# Designing a Minibinder Against an HTH MerR-Type Domain Protein

The target is an HTH merR-type domain-containing protein, or possibly one domain of it. Its binding site lies along the C-terminal helices, where leucines and isoleucines are bordered by polar and charged residues.

Target sequence: MAHVSKRTIDYYTNLGILKAERSQSNYRYYDETAFETLQFIEKCKEMHMPLCEIKEKIEEKKKLLGINEHVSKQVNEVTDHIHRLEAELTELKPLLDELTDSQREKISKSLSGQTTALIQTLILLL

Starting binder sequence: FESIAKAIRPIKQVWGIIEPFVSKKDNKDFDKTFKELDKLAKKLDKIQAKPGPKSKKDRKEIKKLKKKIKKQLRILLALFKKQEILMPIRNQ

The two are predicted to dock like this:
Amino acid sequence: MAHVSKRTIDYYTNLGILKAERSQSNYRYYDETAFETLQFIEKCKEMHMPLCEIKEKIEEKKKLLGINEHVSKQVNEVTDHIHRLEAELTELKPLLDELTDSQREKISKSLSGQTTALIQTLILLL
Amino acid sequence: FESIAKAIRPIKQVWGIIEPFVSKKDNKDFDKTFKELDKLAKKLDKIQAKPGPKSKKDRKEIKKLKKKIKKQLRILLALFKKQEILMPIRNQ
């Protein structure tokens, strides 16, 4: 890890570039995300980047990570829906011949509804 | 998503189950739509599986394929919505 003085860390914290967390005894500490931010700051300083530009790049990175996390959550939800549908279909296929026409019709209506929701989500993700 | 072809697979399985309750005309429309979707999805997946940055030509083709896939998915959506509403009709 780069050798960074306590005064420099306090300076970055006051600028809002680093986030300090507080313990129950009100003692400041910094997590692994803070170390990654420090490494990025030191690389930018080696390139003689002004601090205001460094701050802007850090905020841009945070925004992109937030957007990517939201998209990843939506993709995971679609993937889970697909897996549940496949599991239900696998359980239903051997039972279909045992059902009455009325029971099969109700299941077909339910499956059509679930499929509609999945298709709508796929259109939005494209 | 990993691939559009994988996402279409369970949707096609649902059609296989509901097919006996679907009109002959709508089943023809389902079949035509799934065949076109399968062709388009395979083309898209093949281009997207290429390693490295996509060329300008590939990016243009991807955009074109996605537009065509969306059109087919909207047709498929309308077909399934029709079955959800009309399937339990026994009033003659």
């Amino acid at each position: 890890m780069a050798h960074v003085s306590k005064r420099t860390i306090d300076y970055y914290t006051n600028l809002g570039i680093l986030k300090a967390e507080r313990s129950q005894s009100n003692y400041r500490y910094y997590d692994e995300t803070a170390f990654e931010t420090l490494q990025f700051i030191e690389k930018c300083k080696e390139m003689h980047m002004p601090l205001c530009e460094i701050k802007e790049k850090i905020e841009e990175k945070k925004k992109l990570l937030g957007i990517n996390e939201h998209v990843s959550k939506q993709v995971n939800e679609v993937t889970d829906h697909i897996h549940r549908l496949e599991a239900e279909l696998t359980e239903l296929k051997p039972l279909l011949d045992e059902l009455t026409d009325s029971q099969r019709e109700k299941i077909s209506k339910s499956l059509s509804g679930q499929t509609t929701a999945l298709i709508q989500t796929l259109i939005l993700l494209l | 998503f990993e691939s559009i072809a994988k996402a279409i697979r369970p949707i096609k399985q649902v059609w296989g189950i509901i097919e006996p309750f679907v009109s002959k005309k709508d089943n023809k429309d389902f079949d035509k739509t799934f065949k076109e979707l399968d062709k388009l999805a395979k083309k898209l997946d093949k281009i997207q599986a290429k390693p490295g940055p996509k060329s300008k030509k590939d990016r243009k083709e991807i955009k074109k394929l996605k537009k065509k896939i969306k059109k087919q998915l909207r047709i498929l959506l309308a077909l399934f919505k029709k079955q959800e509403i009309l399937m339990p009709i026994r009033n003659q």

The 92-residue binder faces the site with its first and third helices. All structures and binding outcomes here are computed rather than measured. Each design is made from, and compared with, the current lead, which is initially the starting binder.

Design 1. Changing arginine 74 to leucine is predicted to leave binding on par with the current lead. Both side chains rest against target Ile123 from the third helix, so the more hydrophobic one finds no new partner. Arginine stays.

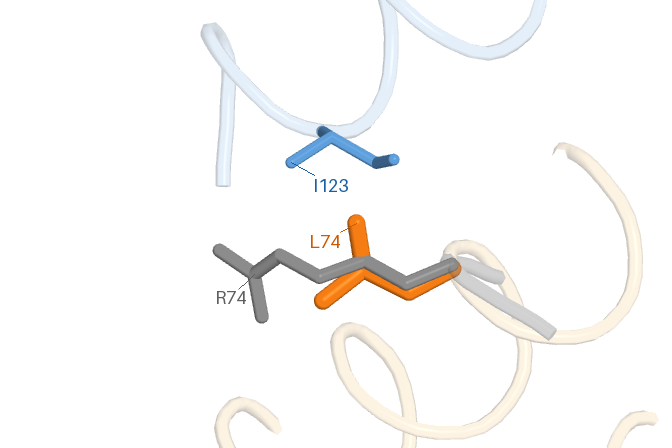
Arginine 74 to leucine beside target Ile123, with the old side chain gray, the new one orange and target residues blue. Dashes in these pictures mark polar contacts in a single prediction; some don't hold up in repeat predictions, and the text doesn't count them.

Design 2. The variant with phenylalanine 21 to serine behaves in the model as an improved binder and becomes the current lead. In the first helix, the ring lay against target Arg104, whereas serine has no lasting partner. Packing shifts elsewhere, but the contacts do not explain the gain.

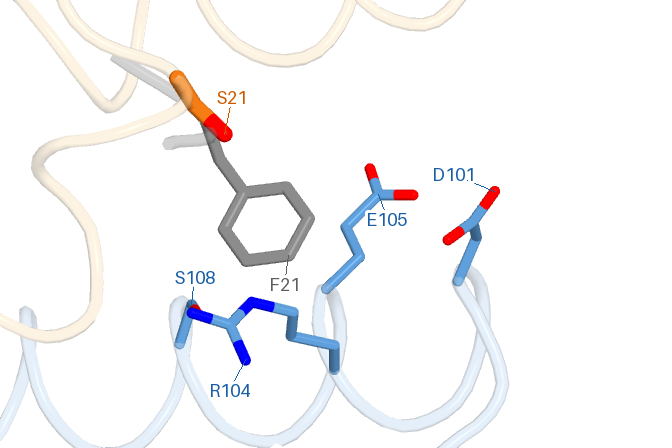
Phenylalanine 21 to serine near target Arg104, Glu105 and Ser108.

Design 3. Carrying glutamate 2 to phenylalanine and serine 21 to phenylalanine, the binder is expected to match the current lead. Glutamate in the N-terminal loop had no steady partner, while the new ring reaches target Val75, Val78, Ile82 and Leu122. Binder Phe21 regains target Arg104. Since that reversal undoes the previous gain, Phe2 may be compensating. Neither edit is kept here.

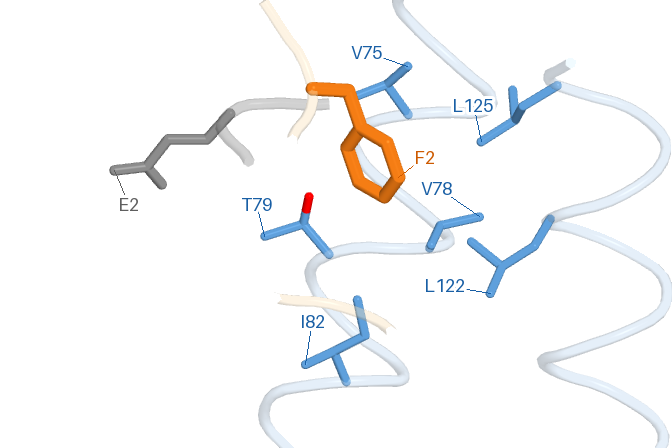
Glutamate 2 to phenylalanine near target Val75, Val78, Ile82 and Leu122.

Design 4. Changing leucine 77 to alanine, lysine 81 to glutamine and proline 88 to alanine leaves predicted binding about level with the current lead. All lie in the third helix. Ala77 keeps target Ile119 but gives up Thr116 and Gln120, while binder Gln81 settles against target Thr116 and binder Ala88 grazes target Lys109. The lead is unchanged.

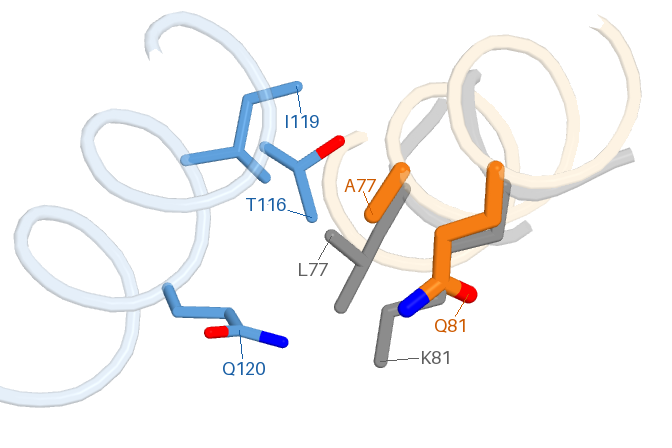
Leucine 77 to alanine and lysine 81 to glutamine opposite target Thr116, Ile119 and Gln120.

Design 5. The variant with serine 21 to phenylalanine, leucine 77 to alanine and proline 88 to alanine is modelled as an improved binder, and all three edits carry forward. Phe21 meets target Arg104 and Glu105, Ala77 retains only target Ile119, and Ala88 lies against target Lys109, which proline did not engage. Alanine supplies the backbone hydrogen-bond donor that proline lacks and may steady the helix end, although no edit is isolated.

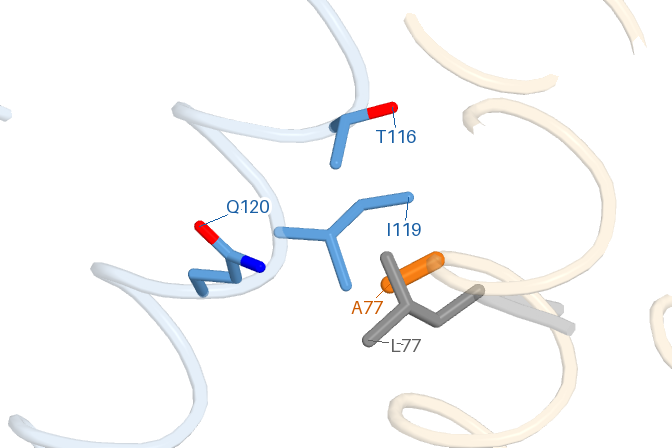
Leucine 77 to alanine opposite target Thr116, Ile119 and Gln120.

Design 6. Carrying glutamate 2 to phenylalanine and lysine 6 to isoleucine, the binder forms a stronger predicted interaction and becomes the current lead. Neither charged residue held a steady contact. Phe2 now covers target Val75, Val78, Ile82 and Leu122, while Ile6 in the first helix brushes target Thr79, Ile82 and His83. Burial of this largely hydrophobic patch plausibly explains the pair's benefit.

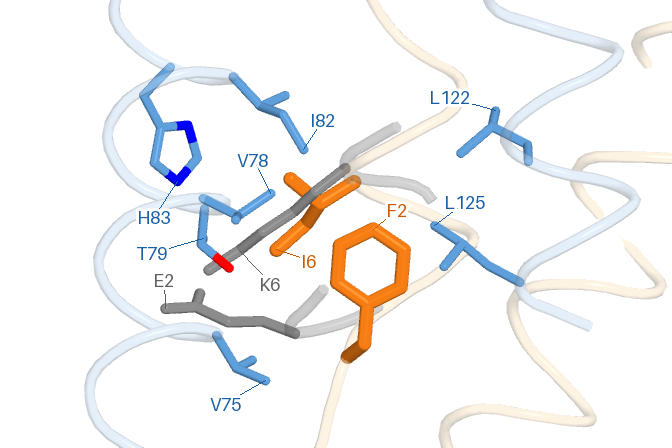
Glutamate 2 to phenylalanine and lysine 6 to isoleucine near target Val75, Val78, Ile82 and His83, with the old binder overlaid on the new pose.

Design 7. Changing proline 10 to phenylalanine, glutamine 13 to glutamate and alanine 77 to leucine is predicted to make the binder far inferior to the current lead. Phe10 adds target Leu89 and Leu118, and Leu77 recovers target Thr116 and Gln120. However, Gln13 in the first helix hydrogen-bonded to target Thr90 and the Glu86 backbone. Glutamate loses both bonds and, despite a salt bridge to target Lys93, puts negative charge beside Glu86. This may outweigh the added packing.

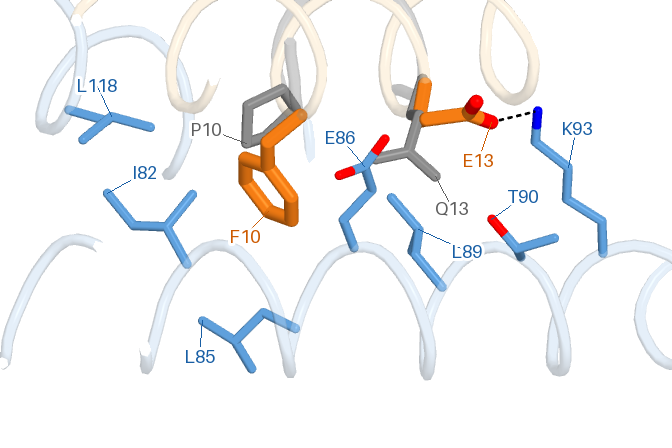
Proline 10 to phenylalanine and glutamine 13 to glutamate near target Glu86, Leu89, Thr90 and Lys93.

Design 8. The variant with proline 10 to phenylalanine, valine 14 to serine and glutamate 84 to lysine is modelled as a severely compromised binder. Val14 in the first helix sat against target Leu89 and Leu111. Serine loses Leu89 and hydrogen-bonds to target Thr115, perhaps a poor exchange in a nonpolar setting. Phe10 again spreads further but leaves target Ile82, and position 84 still touches target Gly113.

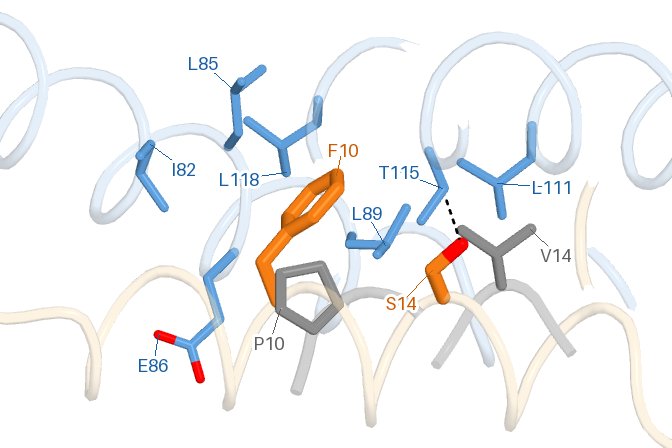
Proline 10 to phenylalanine and valine 14 to serine near target Leu85, Leu89, Leu111 and Thr115.

Design 9. Carrying proline 10 to asparagine, isoleucine 11 to histidine and methionine 87 to glutamate, the binder has a far weaker computed interaction than the current lead. Pro10 lay against target Ile82, Leu85 and Glu86, Ile11 against target Thr115 and Ile119, and Met87 against target Glu105, Ser108 and Lys109. The variant cannot be placed reliably, so its contacts are unknown. Making three nonpolar contact residues polar is a likely cause.

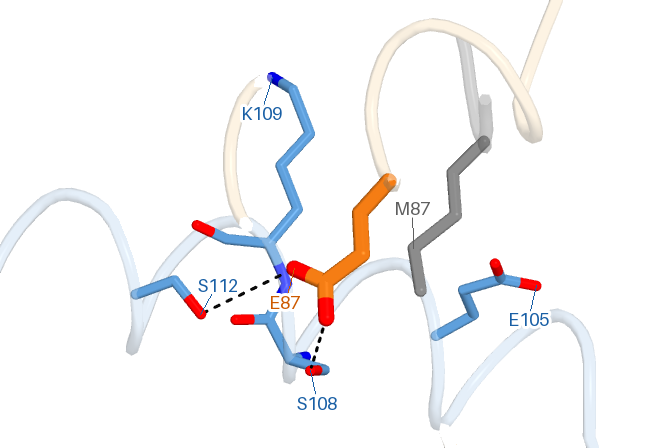
Methionine 87 to glutamate with target Glu105, Ser108 and Lys109.

Design 10. Changing phenylalanine 21 to isoleucine, arginine 74 to glutamate and phenylalanine 80 to arginine is expected to make the binder inferior to the current lead. Ile21 trades target Ser108 for Asp101, and position 74 still only skims target Ile123. Phe80 in the third helix covered target Ser112, Thr115 and Ile119, but arginine keeps just Thr115. A flexible, charged chain probably suits this uncharged surface less well.

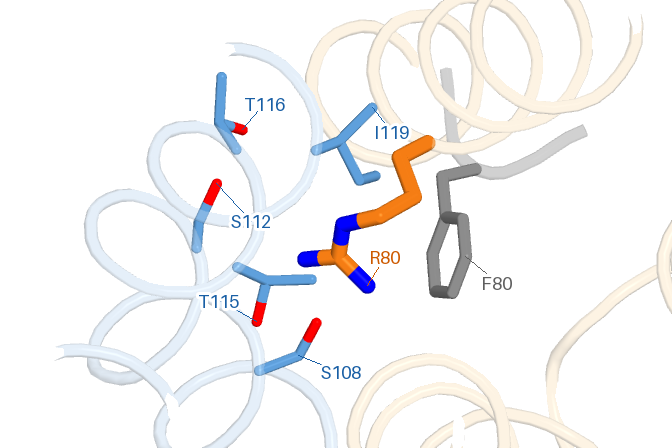
Phenylalanine 80 to arginine opposite target Ser112, Thr115 and Ile119.

Design 11. The variant with glutamine 13 to tryptophan, leucine 73 to valine and glutamate 84 to glutamine is predicted to be a much poorer binder. Val73 retains target Ile119 and Ile123, and Gln84 adds target Ser112. Tryptophan leans on target Leu89 and Thr90 without making glutamine's hydrogen bonds, which suggests that bulk cannot replace them, though the other edits may contribute.

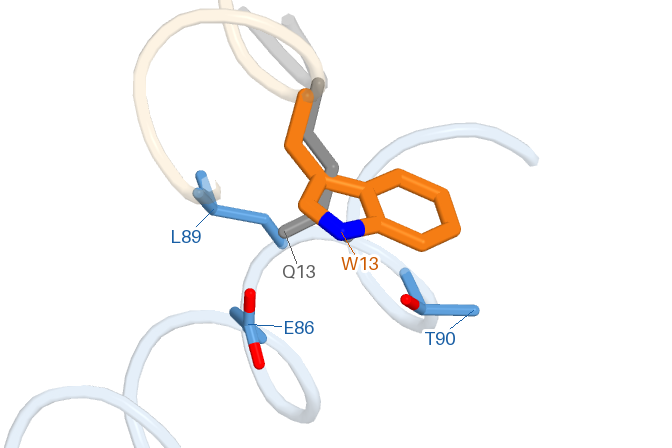
Glutamine 13 to tryptophan beside target Glu86, Leu89 and Thr90.

Design 12. Carrying phenylalanine 2 to valine, isoleucine 4 to histidine and glutamate 84 to asparagine, the binder forms a weaker modelled interaction than the current lead. The short valine keeps target Val75 and Val78 but misses Ile82 and Leu122, and histidine loosens the contact with target Leu126. Asn84 gains a hydrogen bond to the backbone of target Lys109, apparently too little to repay the lost hydrophobic cover.

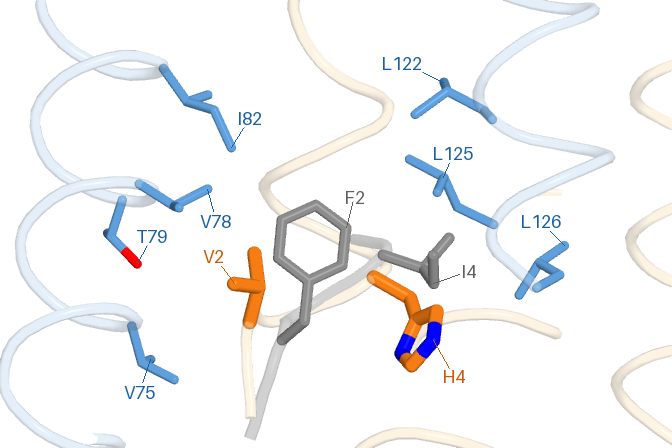
Phenylalanine 2 to valine and isoleucine 4 to histidine near target Val75, Ile82, Leu122 and Leu126.

Design 13. Changing phenylalanine 2 to leucine, arginine 9 to glutamine and methionine 87 to leucine lowers predicted binding relative to the current lead. Gln9 still meets target Glu86, and Leu87 keeps methionine's partners. Leu2 only grazes the patch that phenylalanine covered, hinting that a broad ring matters as well as hydrophobicity, although this edit is not tested alone.

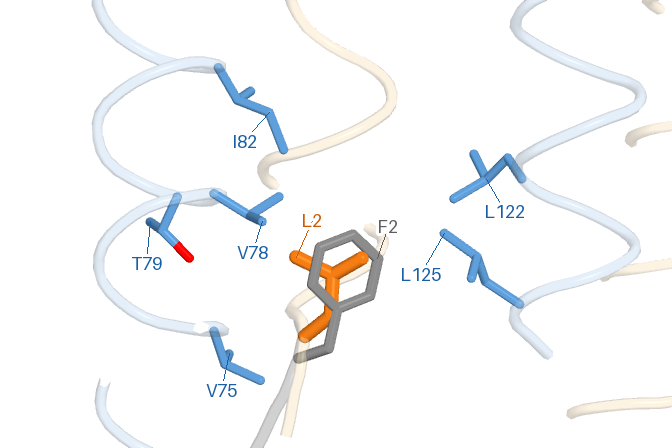
Phenylalanine 2 to leucine near target Val75, Val78, Ile82 and Leu122.

Design 14. The variant with phenylalanine 80 to serine behaves in the model as a compromised binder. Serine hydrogen-bonds to target Thr116 and the Ser112 backbone but abandons Thr115 and Ile119. Because the edit stands alone, the cost belongs to position 80: the ring's packing seems worth more than the new bonds, which must compete with water.

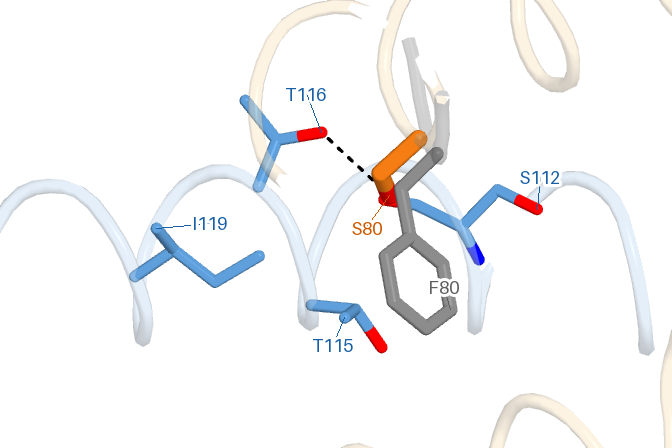
Phenylalanine 80 to serine opposite target Ser112, Thr115, Thr116 and Ile119.

Design 15. Carrying valine 14 to tyrosine, leucine 44 to arginine and methionine 87 to alanine, the binder is expected to interact far more weakly than the current lead. Tyrosine leaves target Leu89 for Ser108, Ser112 and Thr115, and binder Gln13 loses its hold on target Glu86. Ala87 retains only a faint touch on target Glu105. Position 44, in the second helix, has no steady target contact either way, though arginine could disturb the binder's fold.

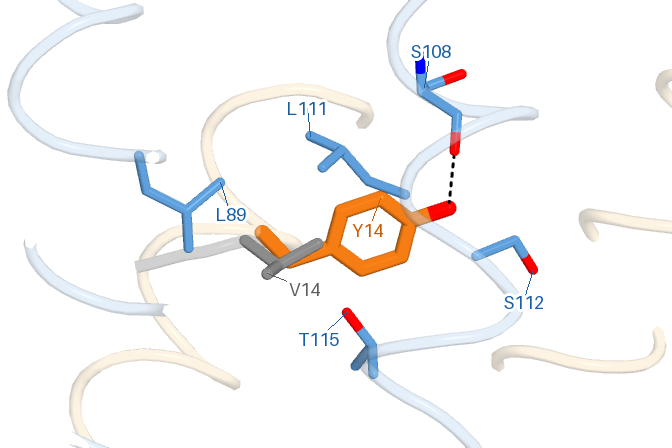
Valine 14 to tyrosine among target Leu89, Ser108, Leu111 and Thr115.

Design 16. Changing arginine 9 to tyrosine and valine 14 to arginine is predicted to make the binder far inferior to the current lead. Tyr9 drops the contact with target Glu86. Arg14 touches target Leu89 and Thr115 but loses Leu111, bringing charge to a spot between leucines. All three replacements of Val14 point to a preference for a compact nonpolar residue, though each comes with other edits.

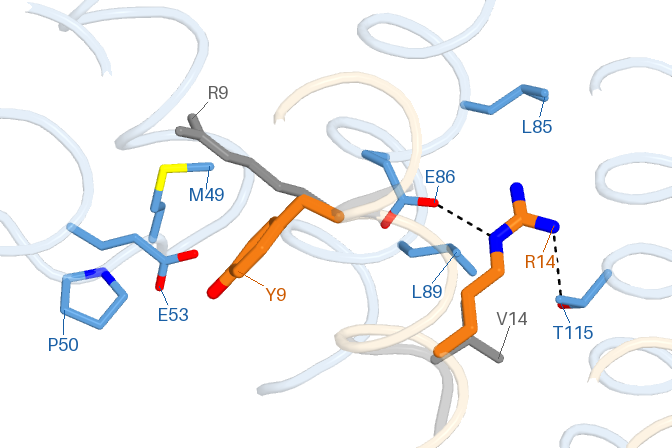
Valine 14 to arginine and arginine 9 to tyrosine with target Glu86, Leu89 and Thr115, the old binder overlaid on the new pose.

Design 17. The variant with glutamine 13 to asparagine and arginine 74 to tyrosine is computed to be a greatly weakened binder. Tyr74 sits more fully against target Ile123. Asparagine keeps glutamine's amide but is one carbon shorter, and it merely brushes target Leu89 and Lys93. The hydrogen bonds to target Glu86 and Thr90 disappear, suggesting that reach matters, although the two edits cannot be separated.

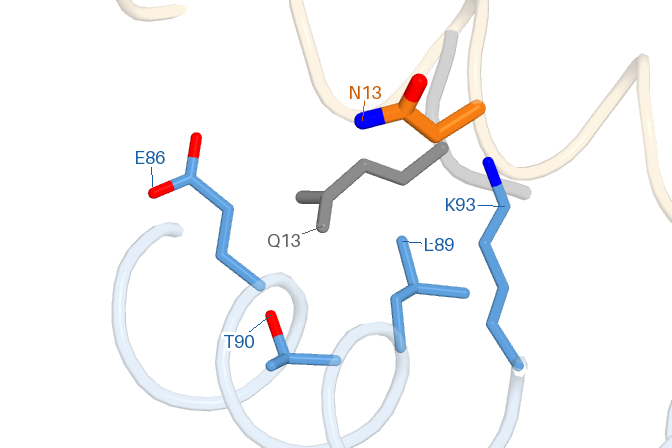
Glutamine 13 to asparagine near target Glu86, Leu89, Thr90 and Lys93.

Design 6 is the best overall, with a confidently modelled interface and far better predicted binding than the start. It carries glutamate 2 to phenylalanine, lysine 6 to isoleucine, leucine 77 to alanine and proline 88 to alanine.

Final binder sequence: FFSIAIAIRPIKQVWGIIEPFVSKKDNKDFDKTFKELDKLAKKLDKIQAKPGPKSKKDRKEIKKLKKKIKKQLRILAALFKKQEILMAIRNQ

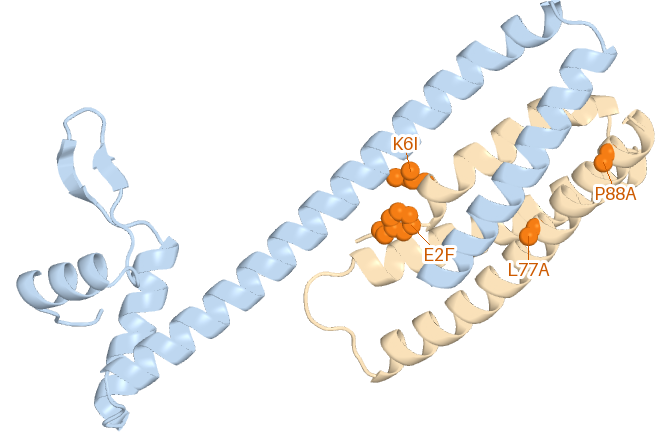
The final complex, with the target pale blue, the binder pale orange and side chains that differ from the start as orange spheres.

For this target, the predictions favor a hydrophobic face with carefully sized side chains. Phenylalanine suits binder position 2, over target Val75, Val78, Ile82 and Leu122, and position 80, over target Ser112, Thr115 and Ile119. Binder Pro10, Ile11, Val14 and Leu73 supply further nonpolar packing, with compact residues apparently preferred at 10 and 14. Position 13 favors glutamine, a neutral amide long enough to bond with target Thr90 and the Glu86 backbone. Isoleucine at binder position 6 and alanines at 77 and 88 do well in combination, while the evidence at 21 is mixed.

The predictions argue against shrinking the rings at binder positions 2 and 80, putting polar or charged groups into the nonpolar face, and placing an acid beside target Glu86. Most of these preferences are inferred from combined edits, with Phe80 the most directly supported.